The target is diphthamide biosynthesis protein 3.

Target sequence: MSYDDVEIEDMEWNEELQAYTYPCPCGDLFQITKDDLKLGEEIARCPSCSLYITVIYNIEDFSDHNRNNKPLQPSNPQSLTVA

Starting nanobody, numbered sequentially along the chain: QVQLVETGGGLVQAGGSLRLSCATSGFISNIKIEGWYRQAPGKERELVASIDSKGRTFYADSVKGRFTISRDNAKNTISLEMNSLKPDDTAVYYCNIKSYRGRYTDNWGQGTQVTVSS

The predicted pose of the binder on its target:
Amino acid sequence: MSYDDVEIEDMEWNEELQAYTYPCPCGDLFQITKDDLKLGEEIARCPSCSLYITVIYNIEDFSDHNRNNKPLQPSNPQSLTVA
Amino acid sequence: QVQLVETGGGLVQAGGSLRLSCATSGFISNIKIEGWYRQAPGKERELVASIDSKGRTFYADSVKGRFTISRDNAKNTISLEMNSLKPDDTAVYYCNIKSYRGRYTDNWGQGTQVTVSS
């Protein structure tokens, strides 16, 4: 059973890792690469512990284009919040 | 502006107990995970215990069975009960709150010293 079901919009893009990340309760990050998302993968795993989350996303945002490795273009009006 | 203030640190004999508390001086929306970290001299900061918004807890192996994290939603505080303290628990302990508004933000306290003497 996954730790949580997480909308991809609640995950943070990490350019260095080329992955979406989400805080793990163990202090590390759940990670799922853009390449895995293109293949339909839904599981983001923590590299430090056995926890995982189920990522909720629209696969068409990653695989409905004839473009290689294009970043997800969010239509969500959320802006960067500095607090 | 938000500030986190740790209290309850100090000097204690091995085998003793301490209770740390973390108070927030402002409002933080969309809290995801709250926790306690510690950093001993010459070491990296490490997670000790965390509690999520659903009340699920996680503990470092080195403290399982000895430390208990709790949250008082009415007072908006988190606490760390530390029992059976060992010299290896000596460190500065930091309160941390992770929140989300388009980006994850860590809010850190200034830390409280815990020293366990043999």

All structures and binding effects here are computed predictions, not experimental measurements.

For binding to the target, is the nanobody's Y100→W + Y104→L variant an upgrade or a downgrade? A predicted downgrade. These CDR3 tyrosines hydrogen-bond to the target's backbone, Y100 at E9 and Y104 at D10, and Y104's own backbone bonds to target E12. W100 still rests against target D10, and L104 against target Y22 and P23, but the hydrogen bonds disappear, which may explain the loss.

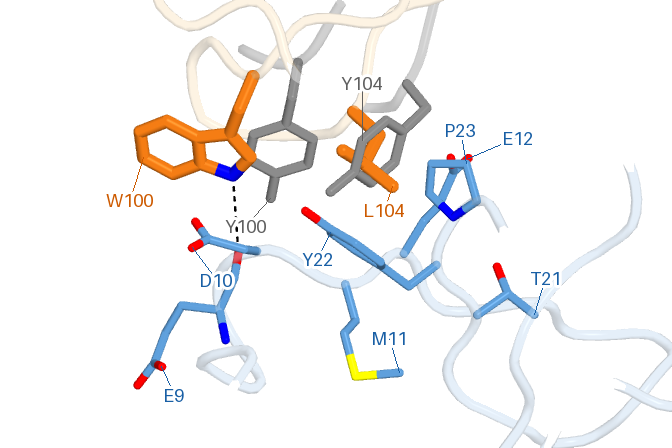
Y100→W + Y104→L, with old side chains in gray, new ones in orange, and target residues including D10, E12, Y22 and P23 in blue. Dashes in these pictures mark polar contacts in a single prediction; the text goes by what most predictions agree on, which may be fewer bonds.

Could R56→K + F58→A + Y100→V cost the binder some of its grip? Yes, the predicted grip loosens sharply, and no reliable pose emerges. In the parent, R56 engages target Y3 and D4, F58 covers target P25 and C26, and Y100 meets target E9 and D10. Removing two aromatic rings probably sacrifices packing, though no single mutation can be blamed.

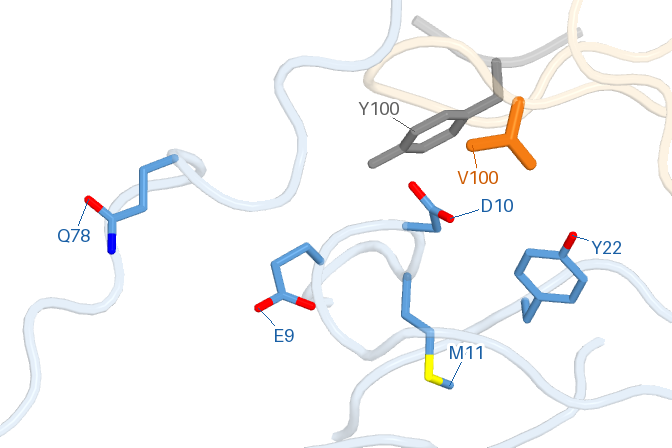
Y100→V beside target E9, D10, M11 and Y22.

Does I33→M + Y100→W + Y104→F improve or worsen binding? It improves predicted binding, and this variant becomes the parent. In CDR1, residue 33 shifts from target P23 to P25. W100 spreads across target D10, M11 and E12, while F104 gives up the hydrogen bond to target D10 but keeps its backbone bond to E12 and its packing against Y22 and P23. W100 also appears in the first trial, so any benefit from it seems to depend on its companions.

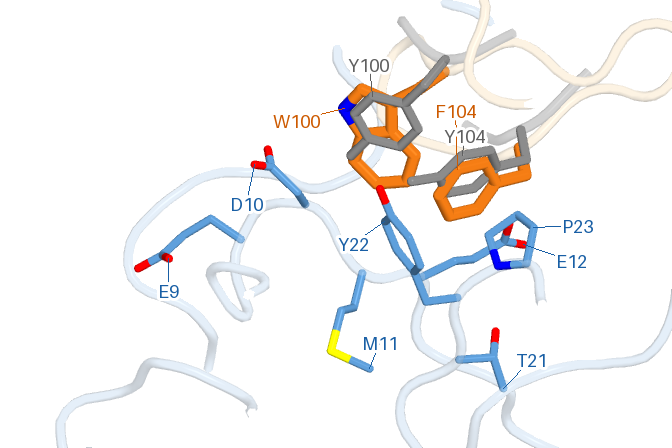
Y100→W + Y104→F near target D10, M11, E12, Y22 and P23.

Is R56→Y + T105→I an upgrade or a downgrade? A computed upgrade, and both mutations carry forward. In CDR2, arginine's salt bridge to target D4 and hydrogen bond to the Y3 backbone give way to a ring lying against Y3 and P25. Binder M33 also picks up target P23, and binder D52 adds packing against target Y3. Residue 105 makes no lasting contact either way, so Y56 is the likelier contributor, though the trial doesn't separate them.

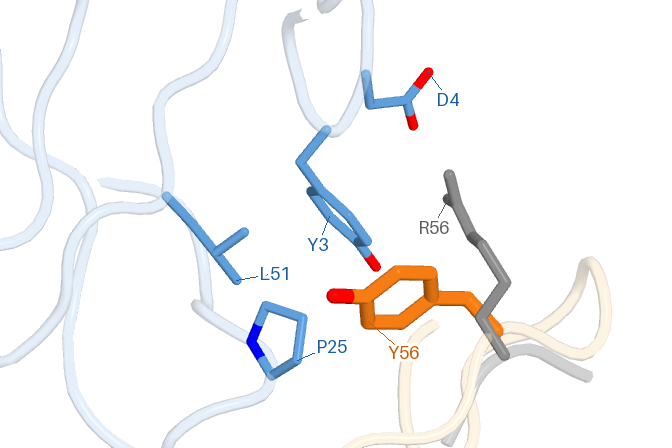
R56→Y among target Y3, D4, P25 and L51.

Might D52→L + Y56→R + F104→Y weaken the binder's hold? Yes, the modelled hold is far weaker, and the nanobody sits differently. L52 touches target Y3, D4 and Y22 but cannot make aspartate's hydrogen bond to Y3. R56 forms salt bridges with target D4 and D5, and Y104 hydrogen-bonds to target T21 instead of E12. The new contacts apparently fail to make up for the old arrangement.

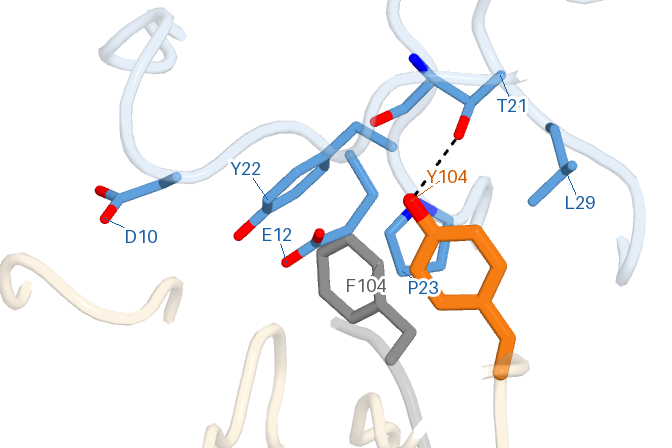
F104→Y with target E12, T21, P23 and L29.

Does D52→G + F58→L + F104→Y help or hurt binding? It hurts predicted binding badly, leaving no dependable pose. Glycine removes the side chain that bonds to target Y3, and leucine replaces the ring over target P25 and C26. Since the starting design accommodates Y104, the two CDR2 mutations are the stronger suspects.

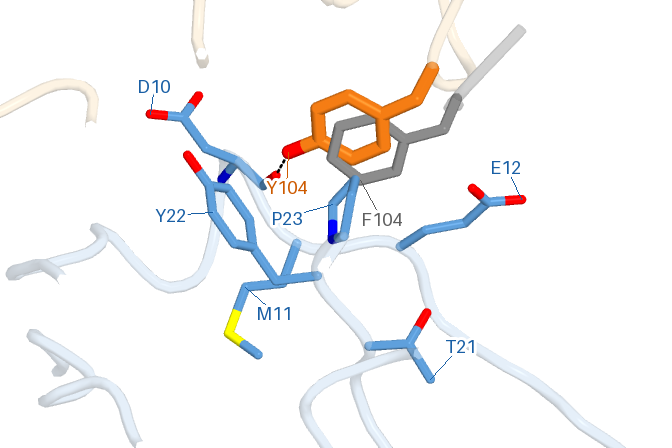
F104→Y beside target D10, E12, Y22 and P23.

Is Y56→I alone a step up or a step down? A predicted step down. Isoleucine keeps the contact with target Y3 but loses P25, suggesting that a short, branched side chain cannot span the two rings as tyrosine does.

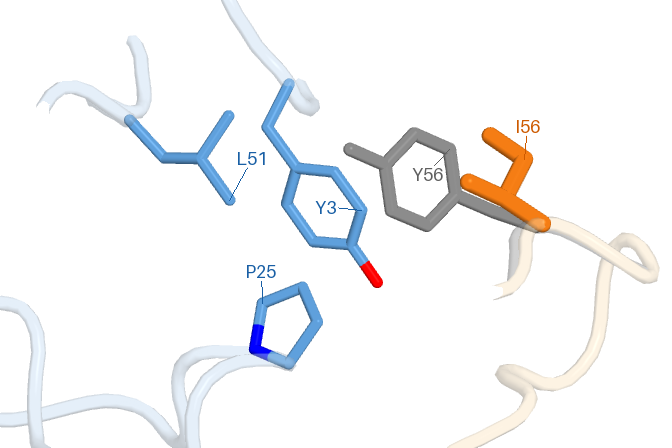
Y56→I next to target Y3, P25 and L51.

Could K98→I cost the binder some grip? No, the predicted grip tightens, giving a new parent. Both side chains lie against target P23, and binder F104 now reaches target M11 too. Proline's nonpolar ring probably suits isoleucine better than lysine, whose charge has no salt-bridge partner on the target.

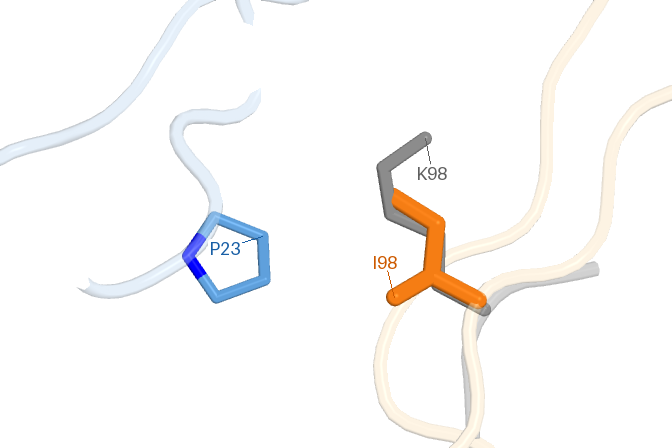
K98→I against target P23.

Will K54→N + Y56→M + R103→F improve or worsen binding? It is predicted to worsen it. N54 loses lysine's salt bridge to target D4, M56 only grazes target Y3 and leaves P25, and F103 hardly reaches target E12, where arginine had packed. Removing two positive charges beside acidic residues plausibly adds to the cost of losing the ring.

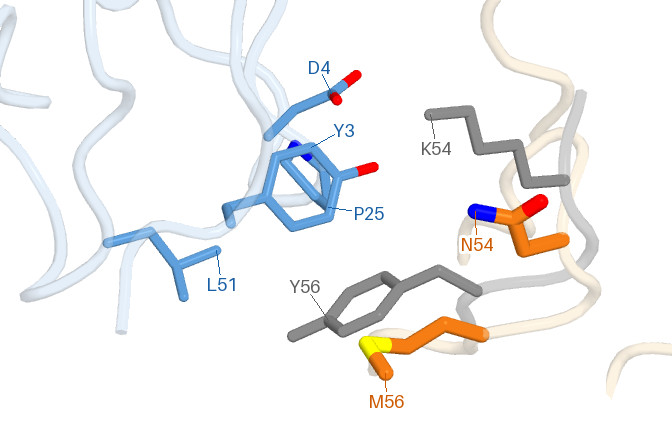
K54→N + Y56→M near target Y3, D4 and P25.

Is Y56→H an upgrade or a downgrade? A large predicted downgrade. Histidine touches target Y3 but misses P25, so being aromatic is apparently not enough. Isoleucine loses the same contact at less cost, a gap the contacts don't explain, though histidine's greater polarity may matter.

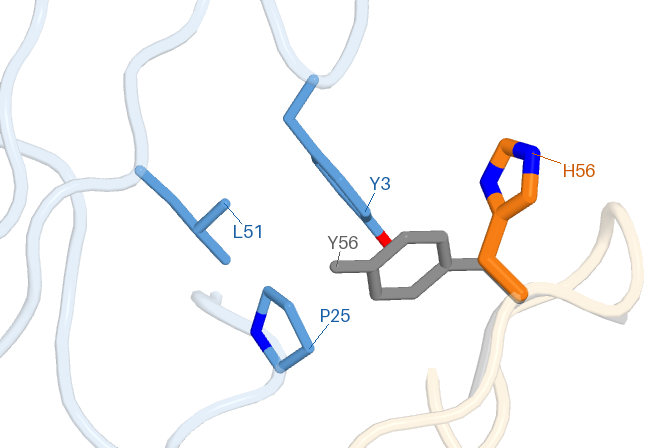
Y56→H alongside target Y3, P25 and L51.

Could R103→F + F104→V loosen the grip? Yes, the computed grip weakens greatly, with no convincing pose. In the parent, R103 leans on target E12, and F104 nestles among target M11, E12, Y22 and P23. Valine is probably too small to cover that patch, although the change at 103 may share the blame.

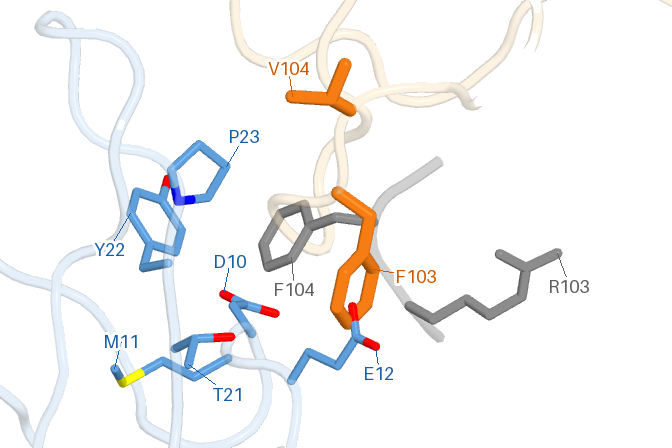
R103→F + F104→V laid onto the parent's pose, near target M11, E12, Y22 and P23.

Can you tell whether S50→E + R103→N + F104→H improves or worsens binding? It greatly worsens predicted binding, and the binder can no longer be placed with confidence. Glutamate puts a longer, charged group where S50 hydrogen-bonds to the backbone of target P25. The other mutations remove a positive charge beside target E12 and put a polar ring where phenylalanine meets target Y22 and P23. Any of these could contribute.

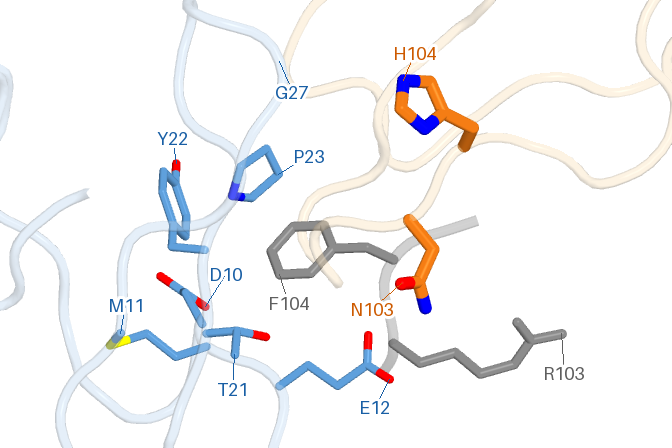
R103→N + F104→H overlaid on the parent's pose, with target M11, E12, Y22 and P23.

Is K32→H + Y56→G + W100→F a gain or a loss? A heavy predicted loss, with no trustworthy pose. The parent's K32 only brushes target Y22, so the other mutations look more consequential. Glycine deletes the ring spanning target Y3 and P25, and phenylalanine offers less surface than tryptophan to target D10, M11 and E12.

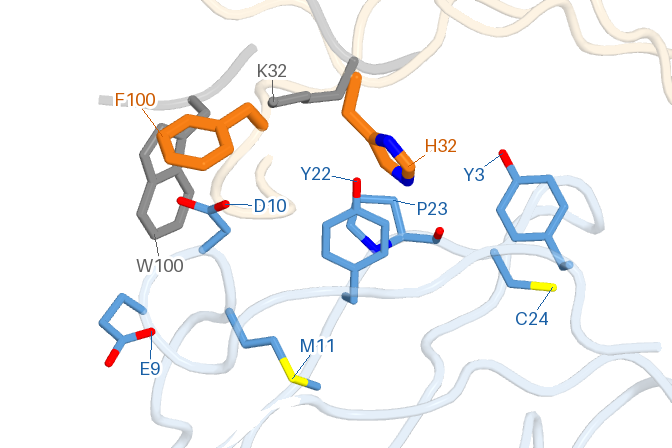
K32→H + W100→F placed on the parent's pose, near target D10, M11 and Y22.

Might D52→T + Y56→R + F104→L cost the binder its hold? Yes, the expected hold falls steeply, and the pose becomes uncertain. The mutations alter the hydrogen-bond partner of target Y3, the ring against target Y3 and P25, and the ring against target Y22 and P23. Their individual costs cannot be separated.

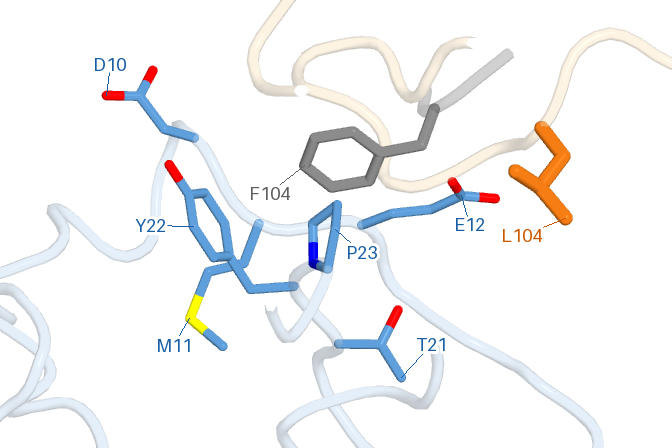
F104→L superimposed on the parent's pose, among target M11, E12, Y22 and P23.

Does F104→D on its own improve or worsen binding? It worsens predicted binding drastically, and no clear pose remains. Aspartate removes the ring that contacts target M11, Y22 and P23, and would bring negative charge close to target D10 and E12. Lost packing and repulsion are both plausible causes.

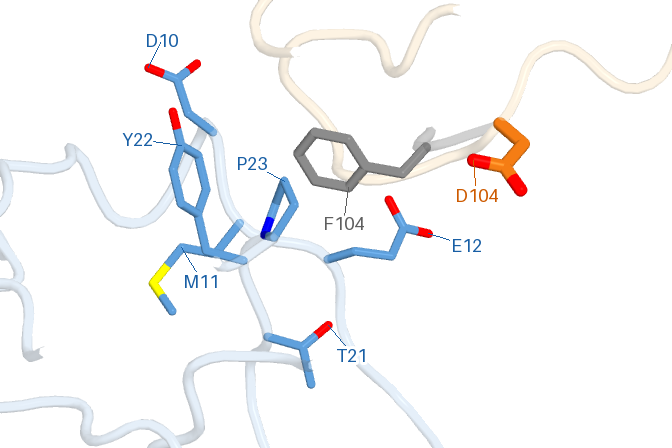
F104→D with target D10, M11, E12, Y22 and P23.

Is S50→Y an upgrade or a downgrade? A severe computed downgrade, without a credible pose. Serine's small hydroxyl-bearing side chain bonds to the backbone of target P25. Tyrosine carries its hydroxyl much farther out, so it likely both misses that bond and crowds the interface.

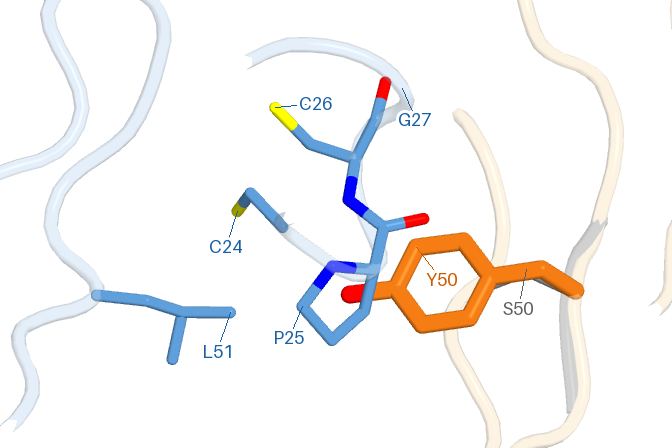
S50→Y laid onto the parent's pose, beside target C24, P25, C26 and G27.

The best design carries I33→M + R56→Y + K98→I + Y100→W + Y104→F + T105→I. It is predicted to bind far better than the starting nanobody, with a confidently modelled interface.

Final sequence: QVQLVETGGGLVQAGGSLRLSCATSGFISNIKMEGWYRQAPGKERELVASIDSKGYTFYADSVKGRFTISRDNAKNTISLEMNSLKPDDTAVYYCNIISWRGRFIDNWGQGTQVTVSS

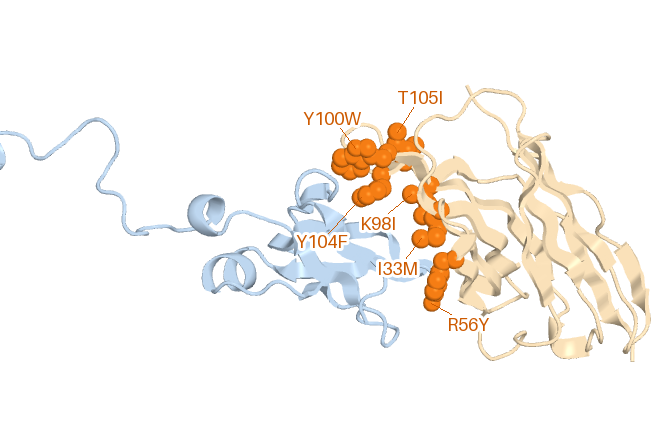
The final complex, with the target in pale blue, the binder in pale orange, and side chains that differ from the start as orange spheres.

What does this target want from a binder? The predictions favor aromatic and nonpolar side chains around its P23 and P25. Binder F104 covers target M11, E12, Y22 and P23, binder Y56 spans target Y3 and P25, and isoleucine beats lysine at binder position 98. Single mutations support those three choices. Binder M33, L47, F58 and W100 extend the packing, though their individual contributions are untested.

The favored designs also keep a few polar anchors: a small S50 for the backbone of target P25, D52 for target Y3, and positive K54 and R103 beside target D4 and E12. The predictions argue against bulk at binder position 50, smaller side chains at 56 that lose target P25, and negative charge at 104. Less directly, the combined mutations warn against replacing D52 or giving up the rings at 58 and 104.